Interviewer: The target is a bacterial DUF3224 domain-containing protein, with this sequence: MSKTISGSFEVKLQPLESSAQDPLMGRMSIDKSFTGPLEGSSKGEMLTARTAVDSTAGYVAIEKFSGILEGKKGGFVLQHFGIMSGGNNRLILEVLPDSGTDELMGISGKMEIKRDRGHHYDFHYDLI

The starting binder is a nanobody, numbered sequentially along its chain: EVQLVESGGGLVQAGGSLRLSCVASGITIEYLSLAWYRQPPGNERDWVATIGYLYTDYADSVKGRFTVSRDNAKNTLYLQMNSLEPEDTATYYCWDYDNKIWGQGTLVTVSS

Structure prediction before any mutation:
């Protein structure tokens, strides 16, 4: 049975040393704190790329959530693919299948991010 | 001693343009999530735009007219406001989501 929930998160990014040795490429740590029906934290990393065009950037990321989802304790992995170009943002943000633990074993889903008044998520998930 | 200081507000006629600045001190803004908010007279503070490390986003009422940007060398956040309307009259504030700090605000008045 699929469900949709919404809440807020805070995110901190910090630069990490990158082996690419290229000023247009970066590596960042991710630390998130989630509030709402998804409550907990995640840690992860992102790889970034910029171009000569200031409005163009891309990234991939992986982060591991740990906490509570609508009263069920556990964790799962989220994967990101993002392209920002010409004021358009295309983001794929999905649960890695088979990454669920404890009461979240069997979770699948996708997340959407909104930035109105901070950072917000819409999480569409299914639990077997 | 983290501070955000806005400037660049003033009186402008409808259809005009204005650029606001928010100078940060005590922090480096490059990787932070920062925003512009505005408070129209007698109203609550409304979100205008957000700039993160890789992305920008805008309230529907300002899309296509306002542009948020930052200059990392000057540690400064900007808001370029074009095609101003009387409804844009407000005190404009910058906000640091990471450190939970507001600036003091700069008044923008748009006359018809």
């Amino acid at each position: 049975m699929s469900k949709t929930i919404s809440g807020s998160f805070e995110v901190k990014l910090q630069p990490l040393e990158s082996s690419a040795q290229d000023p247009l490429m970066g590596r960042m740590s991710i630390d998130k704190s989630f509030t709402g029906p998804l409550e907990g934290s995640s840690k992860g990393e992102m790889l970034t790329a910029r171009t000569a065009v200031d409005s163009t950037a891309g990234y991939v990321a992986i982060e591991k959530f740990s906490g509570i989802l609508e009263g069920k304790k556990g964790g799962f992995v989220l994967q990101h693919f993002g392209i920002m170009s010409g004021g358009n943002n295309r983001l794929i943000l999905e649960v890695l299948p088979d990454s669920g633990t404890d009461e979240l074993m069997g979770i699948s889903g996708k997340m959407e991010i909104k930035r109105d008044r901070g950072h917000h998520y819409d999480f569409h998930y299914d639990l077997i | 001693e983290v501070q955000l200081v806005e400037s660049g507000g003033g009186l402008v006629q409808a259809g005009g343009s204005l650029r606001l600045s928010c100078v940060a001190s005590g922090i480096t803004i490059e990787y932070l999530s920062l925003a512009w908010y505005r408070q129209p007279p007698g109203n609550e503070r409304d979100w205008v735009a957000t700039i993160g490390y890789l992305y920008t986003d805008y309230a529907d009422s300002v899309k296509g007219r306002f542009t948020v940007s930052r200059d990392n060398a000057k540690n400064t956040l900007y808001l370029q406001m074009n095609s101003l309307e009387p409804e844009d009259t407000a005190t404009y504030y910058c906000w640091d989501y990471d450190n939970k700090i507001w600036g003091q605000g700069t008044l923008v008045t748009v006359s018809s």

Designer: All structures and binding effects here are computed estimates that only experiments could confirm.

Interviewer: The first step is Y31W, in the binder's CDR1. What happens?

Designer: Predicted binding is about the same. Tyr31 rests against the target's Pro15 and Met28. Tryptophan keeps both and reaches Leu13, while binder Tyr97 loses touch with target Arg117. This greasy patch seems to accept either ring, and the starting design remains the reference for the next edit.

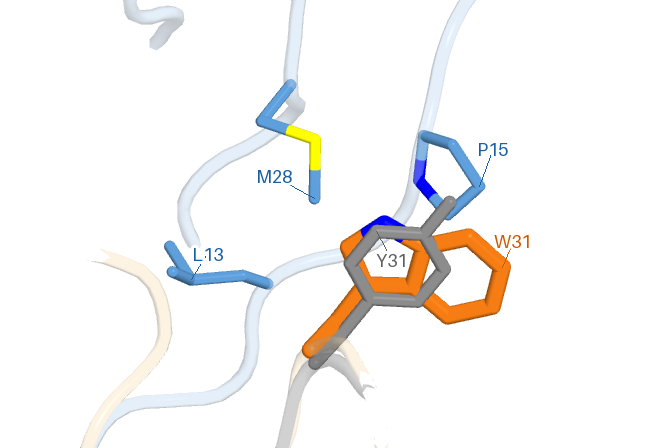
Y31W beside target Leu13, Pro15 and Met28, with the old side chain gray, the new one orange and target residues blue. Each close-up shows one of several predicted models, with close polar atoms joined by dashes; the text counts only contacts that most of the models share.

Interviewer: And Y31W+Y53W, which reaches into CDR2?

Designer: The pair is predicted to bind much worse, with no reliable placement on the target. Tyr53 originally lies against target Leu13, Met28 and Thr48. Since Y31W alone is tolerated, the trouble probably comes from Trp53 or from two bulky rings sharing one patch.

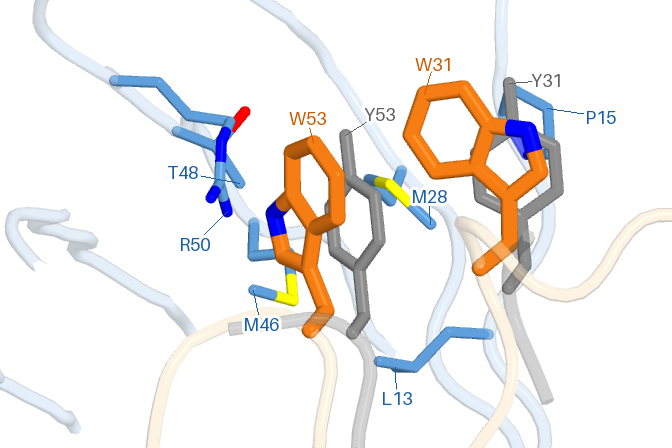
Y31W+Y53W near target Leu13, Pro15, Met28 and Thr48.

Interviewer: What about Y31F+Y53A?

Designer: Again the prediction is much worse binding, and the docking is uncertain. Position 31 loses its hydroxyl and position 53 its whole ring. That may leave target Leu13 and Met28 poorly covered, though the edits can't be separated.

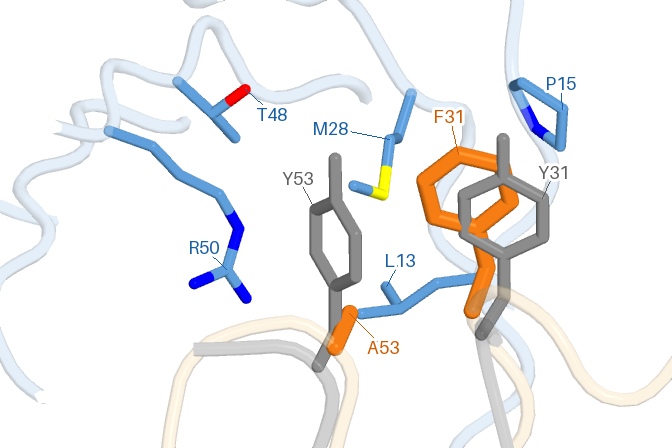
Y31F+Y53A near target Leu13, Pro15, Met28 and Thr48.

Interviewer: How does Y55P fare in CDR2?

Designer: It is predicted to bind much worse, without a dependable bound structure. Tyr55 leans on target Arg115 and hydrogen-bonds to His119. Proline has no polar side chain and restricts the backbone, so it may distort the loop.

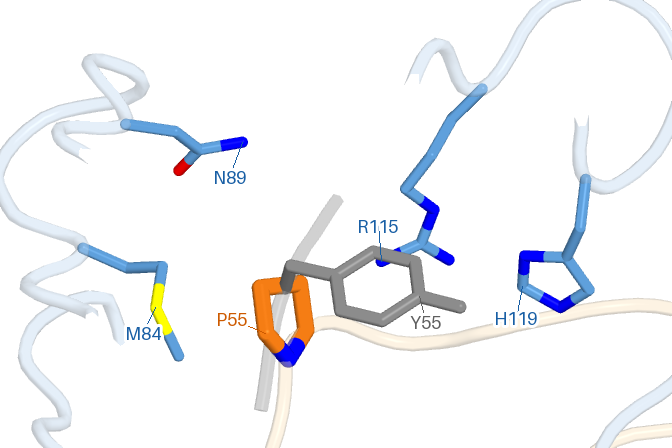
Y55P near target Arg115 and His119.

Interviewer: And Y55S+Y97D, spanning CDR2 and CDR3?

Designer: This pair is predicted to bind better and becomes the reference. Ser55 hydrogen-bonds to target Arg115. Asp97 gives up tyrosine's contacts with target Arg117 and Gly118 but bonds to His119, despite the like charge of Glu10 nearby. Binder Asp57 also gains a hydrogen bond to target Asn89. Short polar groups seem to suit this region, but neither edit can take the credit alone.

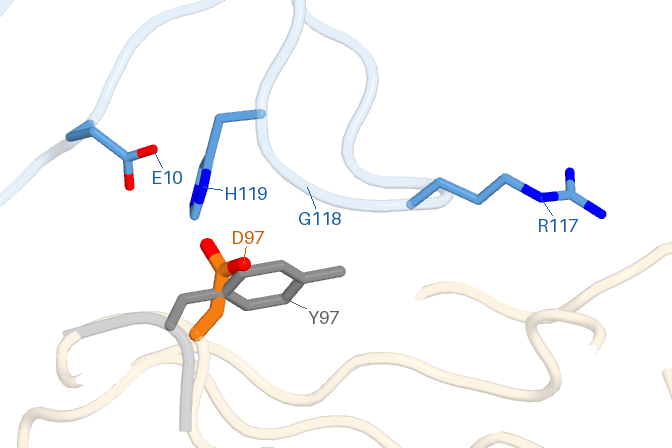
Y97D among target Glu10, Arg117, Gly118 and His119.

Interviewer: What does I51L+D97E do, in those same loops?

Designer: Binding is predicted to be worse. Neither isoleucine nor leucine at 51 steadily meets the target. Glu97 loses aspartate's hydrogen bond and only grazes target Glu10, Gly118 and His119. Its extra length may misplace the acid, although Leu51 could also affect the loop.

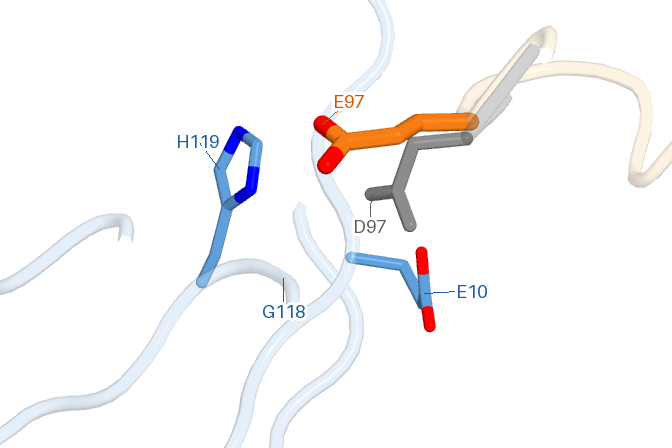
D97E near target Glu10, Gly118 and His119.

Interviewer: And D57N, in CDR2?

Designer: It is predicted to bind worse. Asp57 makes a salt bridge to target Arg115 and a hydrogen bond to Asn89. Neutral asparagine keeps neither, and binder Ser55 loses its bond to Arg115 too. Despite new contacts elsewhere, the shapes are so similar that the missing charge is the likely cause.

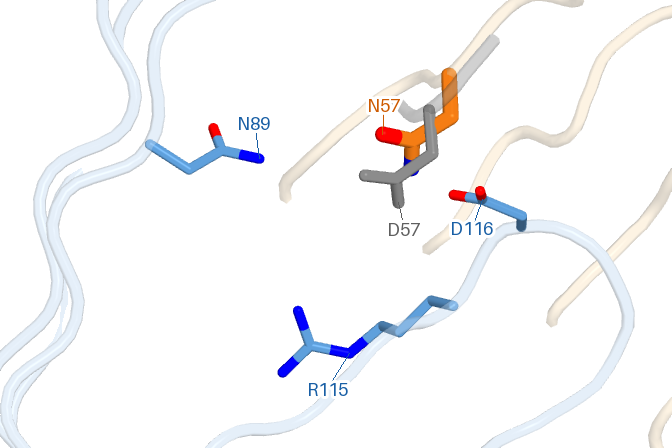
D57N near target Asn89, Arg115 and Asp116.

Interviewer: How about G52Y, also in CDR2?

Designer: The predicted binding gets worse. Gly52 has no steady contact, whereas tyrosine reaches target Val11, Leu13, Arg115 and His119. However, binder Tyr53, Leu54 and Ser55 lose their links to target Arg50, Tyr59 and Arg115, respectively. The ring appears to make room at its neighbors' expense.

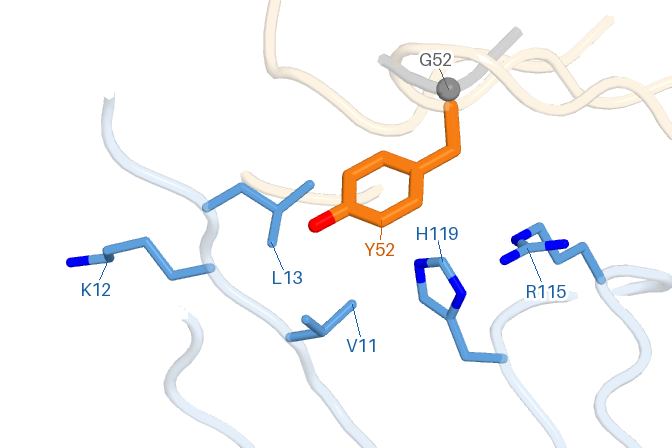
G52Y among target Val11, Leu13, Arg115 and His119.

Interviewer: What comes of T56V, further along that loop?

Designer: It is predicted to bind better, making it the new reference. Thr56 only brushes target Asn89. Valine settles against target Met84 and Gly87, and its backbone hydrogen-bonds to Asn89. Swapping a hydroxyl for a methyl plausibly suits the nonpolar methionine, even though binder Leu54 lets go of target Ala57 and Met84.

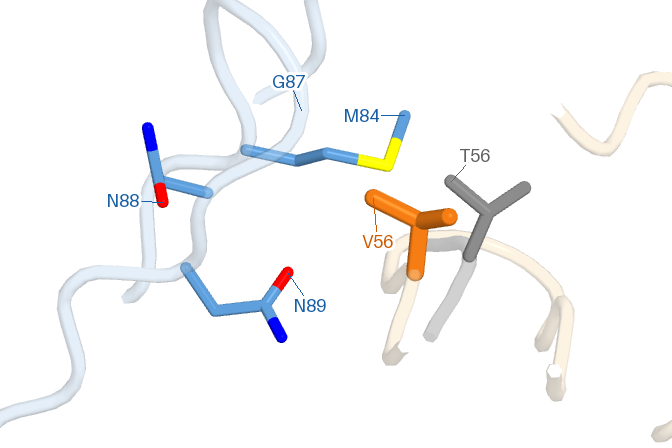
T56V beside target Met84, Gly87 and Asn89.

Interviewer: And L54N, in the same loop?

Designer: Worse binding is predicted. Leu54 covers target Met46, Thr48 and Tyr59, while asparagine retains only Tyr59. A polar amide is probably a poor match for this largely nonpolar surface.

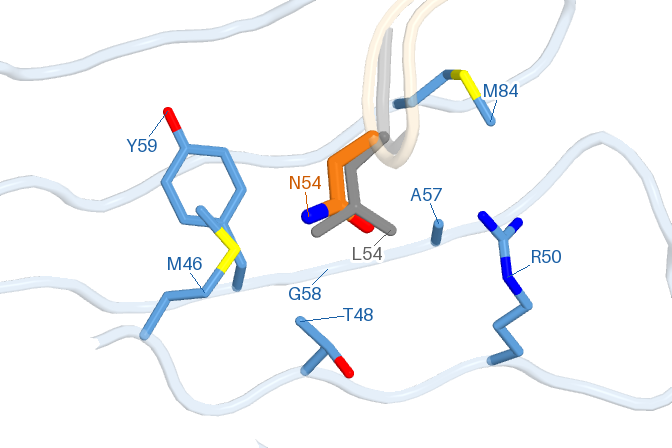
L54N near target Met46, Thr48 and Tyr59.

Interviewer: Back in CDR1, what about Y31M?

Designer: That is predicted to bind much worse. Methionine keeps tyrosine's contacts with target Pro15 and Met28 and adds Leu13 and Gln14, so the contacts don't explain the drop. Given that tryptophan is tolerated, a broad, rigid ring may matter here.

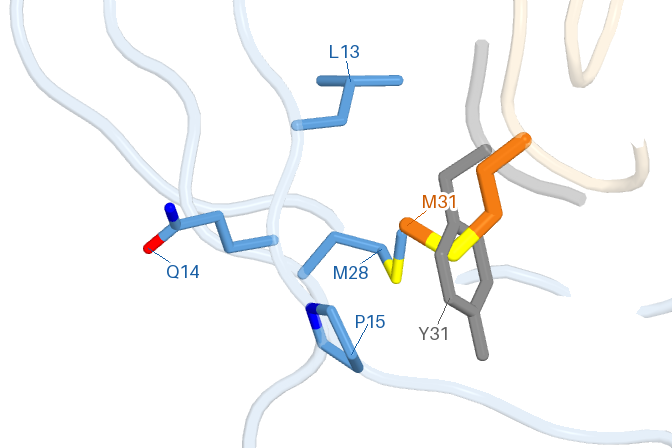
Y31M beside target Leu13, Gln14, Pro15 and Met28.

Interviewer: And Y31H+S55D?

Designer: Together they are predicted to bind much worse. His31 holds target Met28 but loses Pro15. Asp55 replaces serine's hydrogen bond with a salt bridge to target Arg115, yet binder Asp57 loses its own bridge and its bond to Asn89, and binder Asp97 releases His119. The acids may compete for one arginine, though the smaller ring at 31 could also contribute.

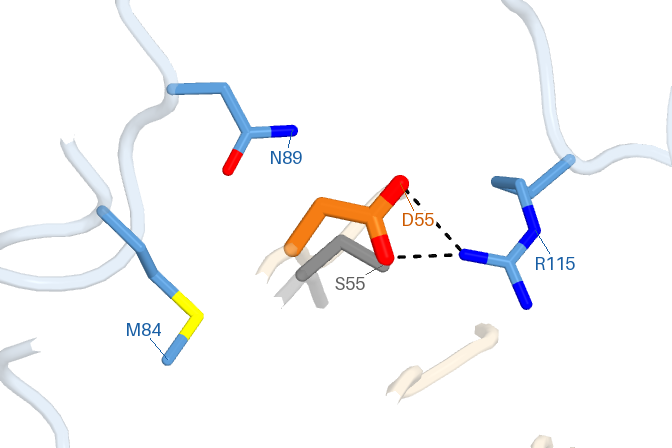
S55D near target Met84, Asn89 and Arg115.

Interviewer: What happens with S33T+Y53H, in CDR1 and CDR2?

Designer: Predicted binding is essentially unchanged, so the reference stays. Ser33 hardly meets target His119, whereas threonine sits against it and forms a hydrogen bond. His53 keeps the backbone bond to target Arg50 but loses Leu13 and Met28. A gain and a loss may be cancelling.

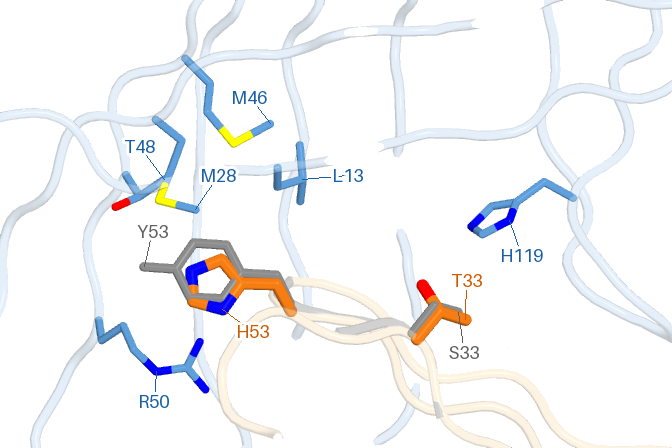
S33T+Y53H near target Leu13, Met28, Arg50 and His119.

Interviewer: And Y53A by itself?

Designer: It is predicted to bind worse. The backbone bond to target Arg50 survives, but alanine cannot reach Leu13 or Met28. That suggests tyrosine's ring contributes by covering those nonpolar side chains.

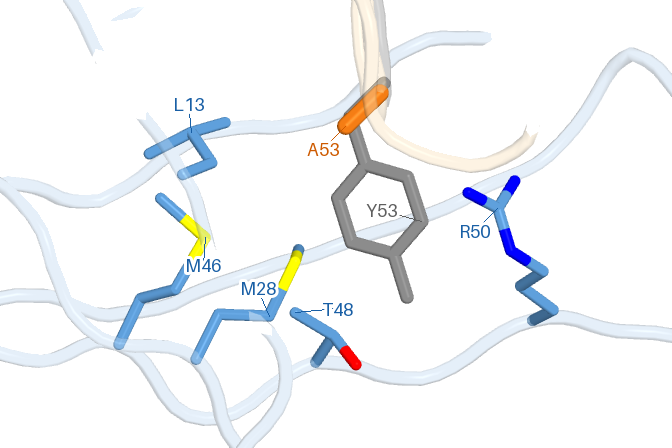
Y53A near target Leu13, Met28 and Arg50.

Interviewer: How does Y31R+L54Y turn out?

Designer: The prediction is much worse binding. Arg31 only skims target Pro15 and Met28. Tyr54 keeps leucine's contacts and adds Met28, but the binder shifts, separating its Tyr53 from target Leu13 and its Ser55 from target Arg115. Either charge on a greasy patch or extra bulk could be responsible.

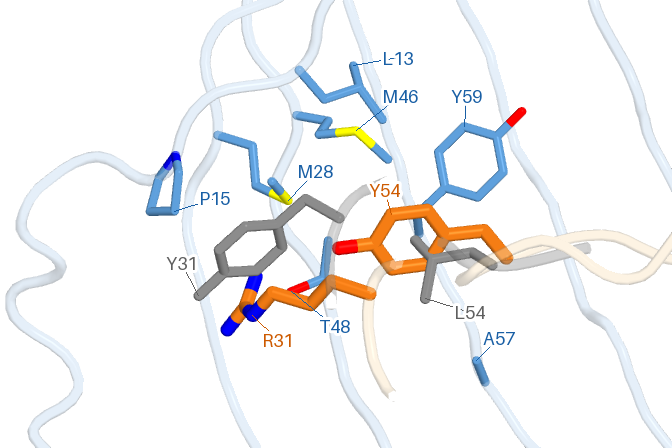
Y31R+L54Y near target Pro15, Met28, Met46, Thr48 and Tyr59.

Interviewer: And S33Q+D97H?

Designer: These are predicted to bind much worse. Gln33 gains a hydrogen bond to target His119, while His97 trades aspartate's bond there for one to Glu10 and touches Gly118. Those look favorable, but binder Trp47, Thr50 and Ser55 all stop nestling against target Arg115. Perhaps the larger side chains disturb that cluster.

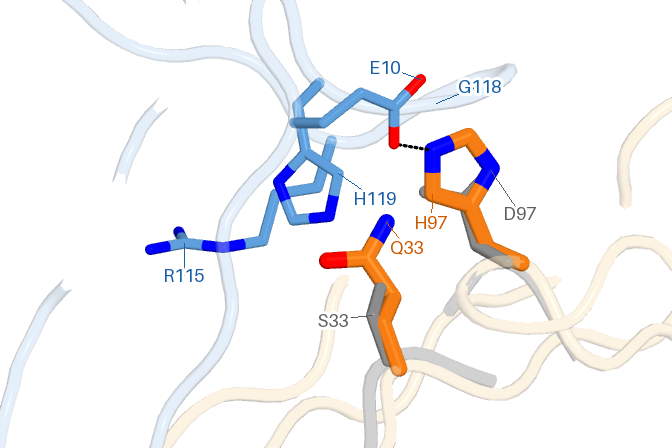
S33Q+D97H among target Glu10, Arg115, Gly118 and His119.

Interviewer: What about Y58K+D98E, in CDR2 and CDR3?

Designer: The pair is predicted to bind worse. Tyr58's faint contact with target Gly87 disappears, and the acid at 98 goes from grazing target Val11 to grazing Lys12. Such marginal contacts don't account for the result.

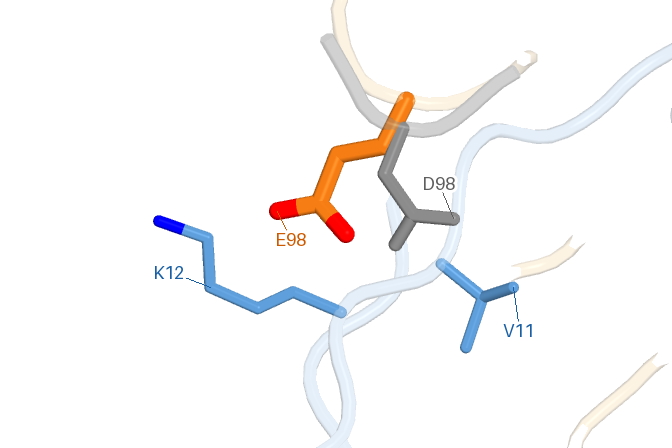
D98E near target Val11 and Lys12.

Interviewer: And L54F+D57G?

Designer: Predicted binding becomes much worse. Phe54 keeps leucine's contacts and adds target Ala57, but Gly57 forfeits the links to target Arg115 and Asn89. Binder Tyr53 also loses target Leu13 and Arg50. Losing the acid fits the D57N result, though phenylalanine may share the blame.

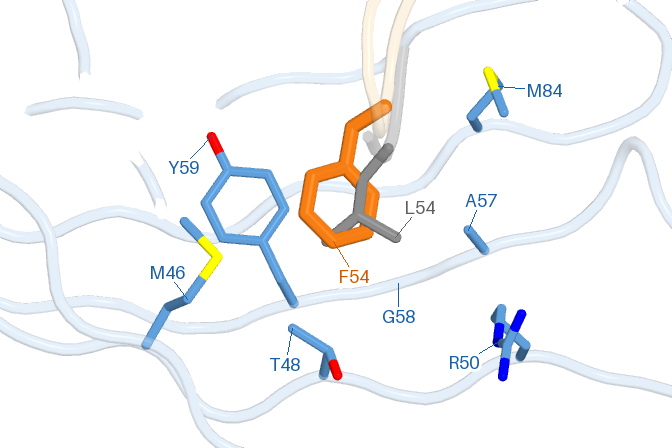
L54F near target Met46, Thr48, Ala57 and Tyr59.

Interviewer: What does S33T+L54M do?

Designer: It is predicted to bind better and is carried forward. Thr33 again adds close contact and a hydrogen bond with target His119. Met54 keeps target Thr48 and Tyr59 and exchanges Met46 for Ala57. Binder Tyr53 picks up target Met46, and framework Lys63 bonds to target Asn88. A flexible nonpolar chain may fit well here, but neither edit appears alone.

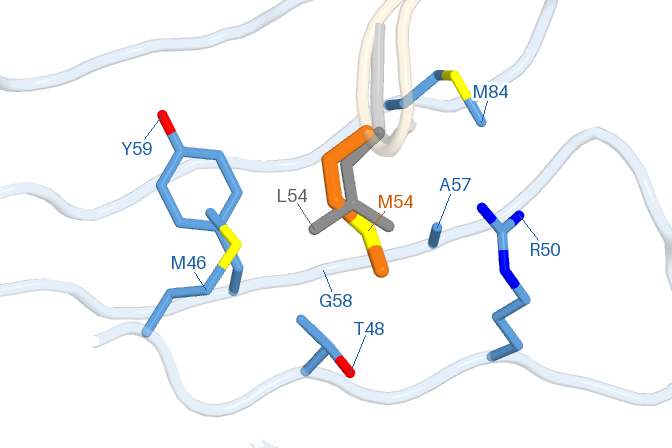
L54M near target Met46, Thr48, Ala57 and Tyr59.

Interviewer: Which design is best overall?

Designer: The one carrying S33T+L54M+Y55S+T56V+Y97D. It is predicted to bind much better than the start, with a confidently modelled interface: EVQLVESGGGLVQAGGSLRLSCVASGITIEYLTLAWYRQPPGNERDWVATIGYMSVDYADSVKGRFTVSRDNAKNTLYLQMNSLEPEDTATYYCWDDDNKIWGQGTLVTVSS

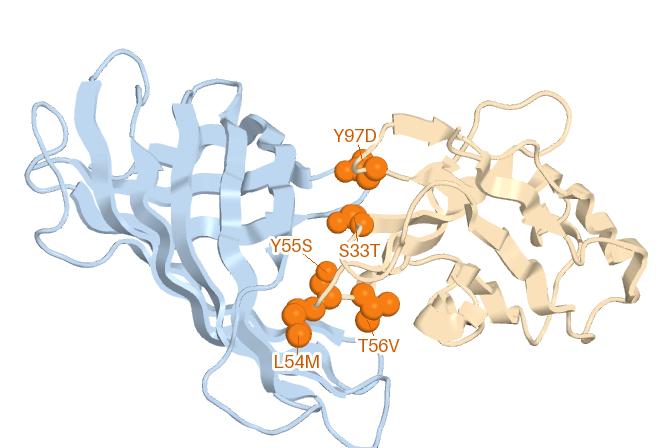
The final complex, with the target pale blue, the binder pale orange and the changed side chains as orange spheres.

Interviewer: So what does this target want from a binder?

Designer: The predictions favor nonpolar cover on one side. Tyrosine or tryptophan at binder position 31 and tyrosine at 53 cover the target's Leu13, Pro15 and Met28 patch. Methionine or leucine at 54 suits target Thr48 and Tyr59, and valine at 56 suits target Met84.

Around target Arg115 and His119, they favor compact polar side chains. Binder Asp57 has the clearest support, while Thr33, Ser55 and Asp97 succeed as parts of pairs. In the framework, binder Trp47 lies against target Arg115, and in CDR3, Lys100 bridges to target Glu10, though no step tests either.

They argue against losing the acid at 57 or the ring at 31 or 53, and against tyrosine at 52, asparagine at 54 or proline at 55. Added contacts are not favored when they come at the cost of those already holding Arg115 and the nonpolar patch.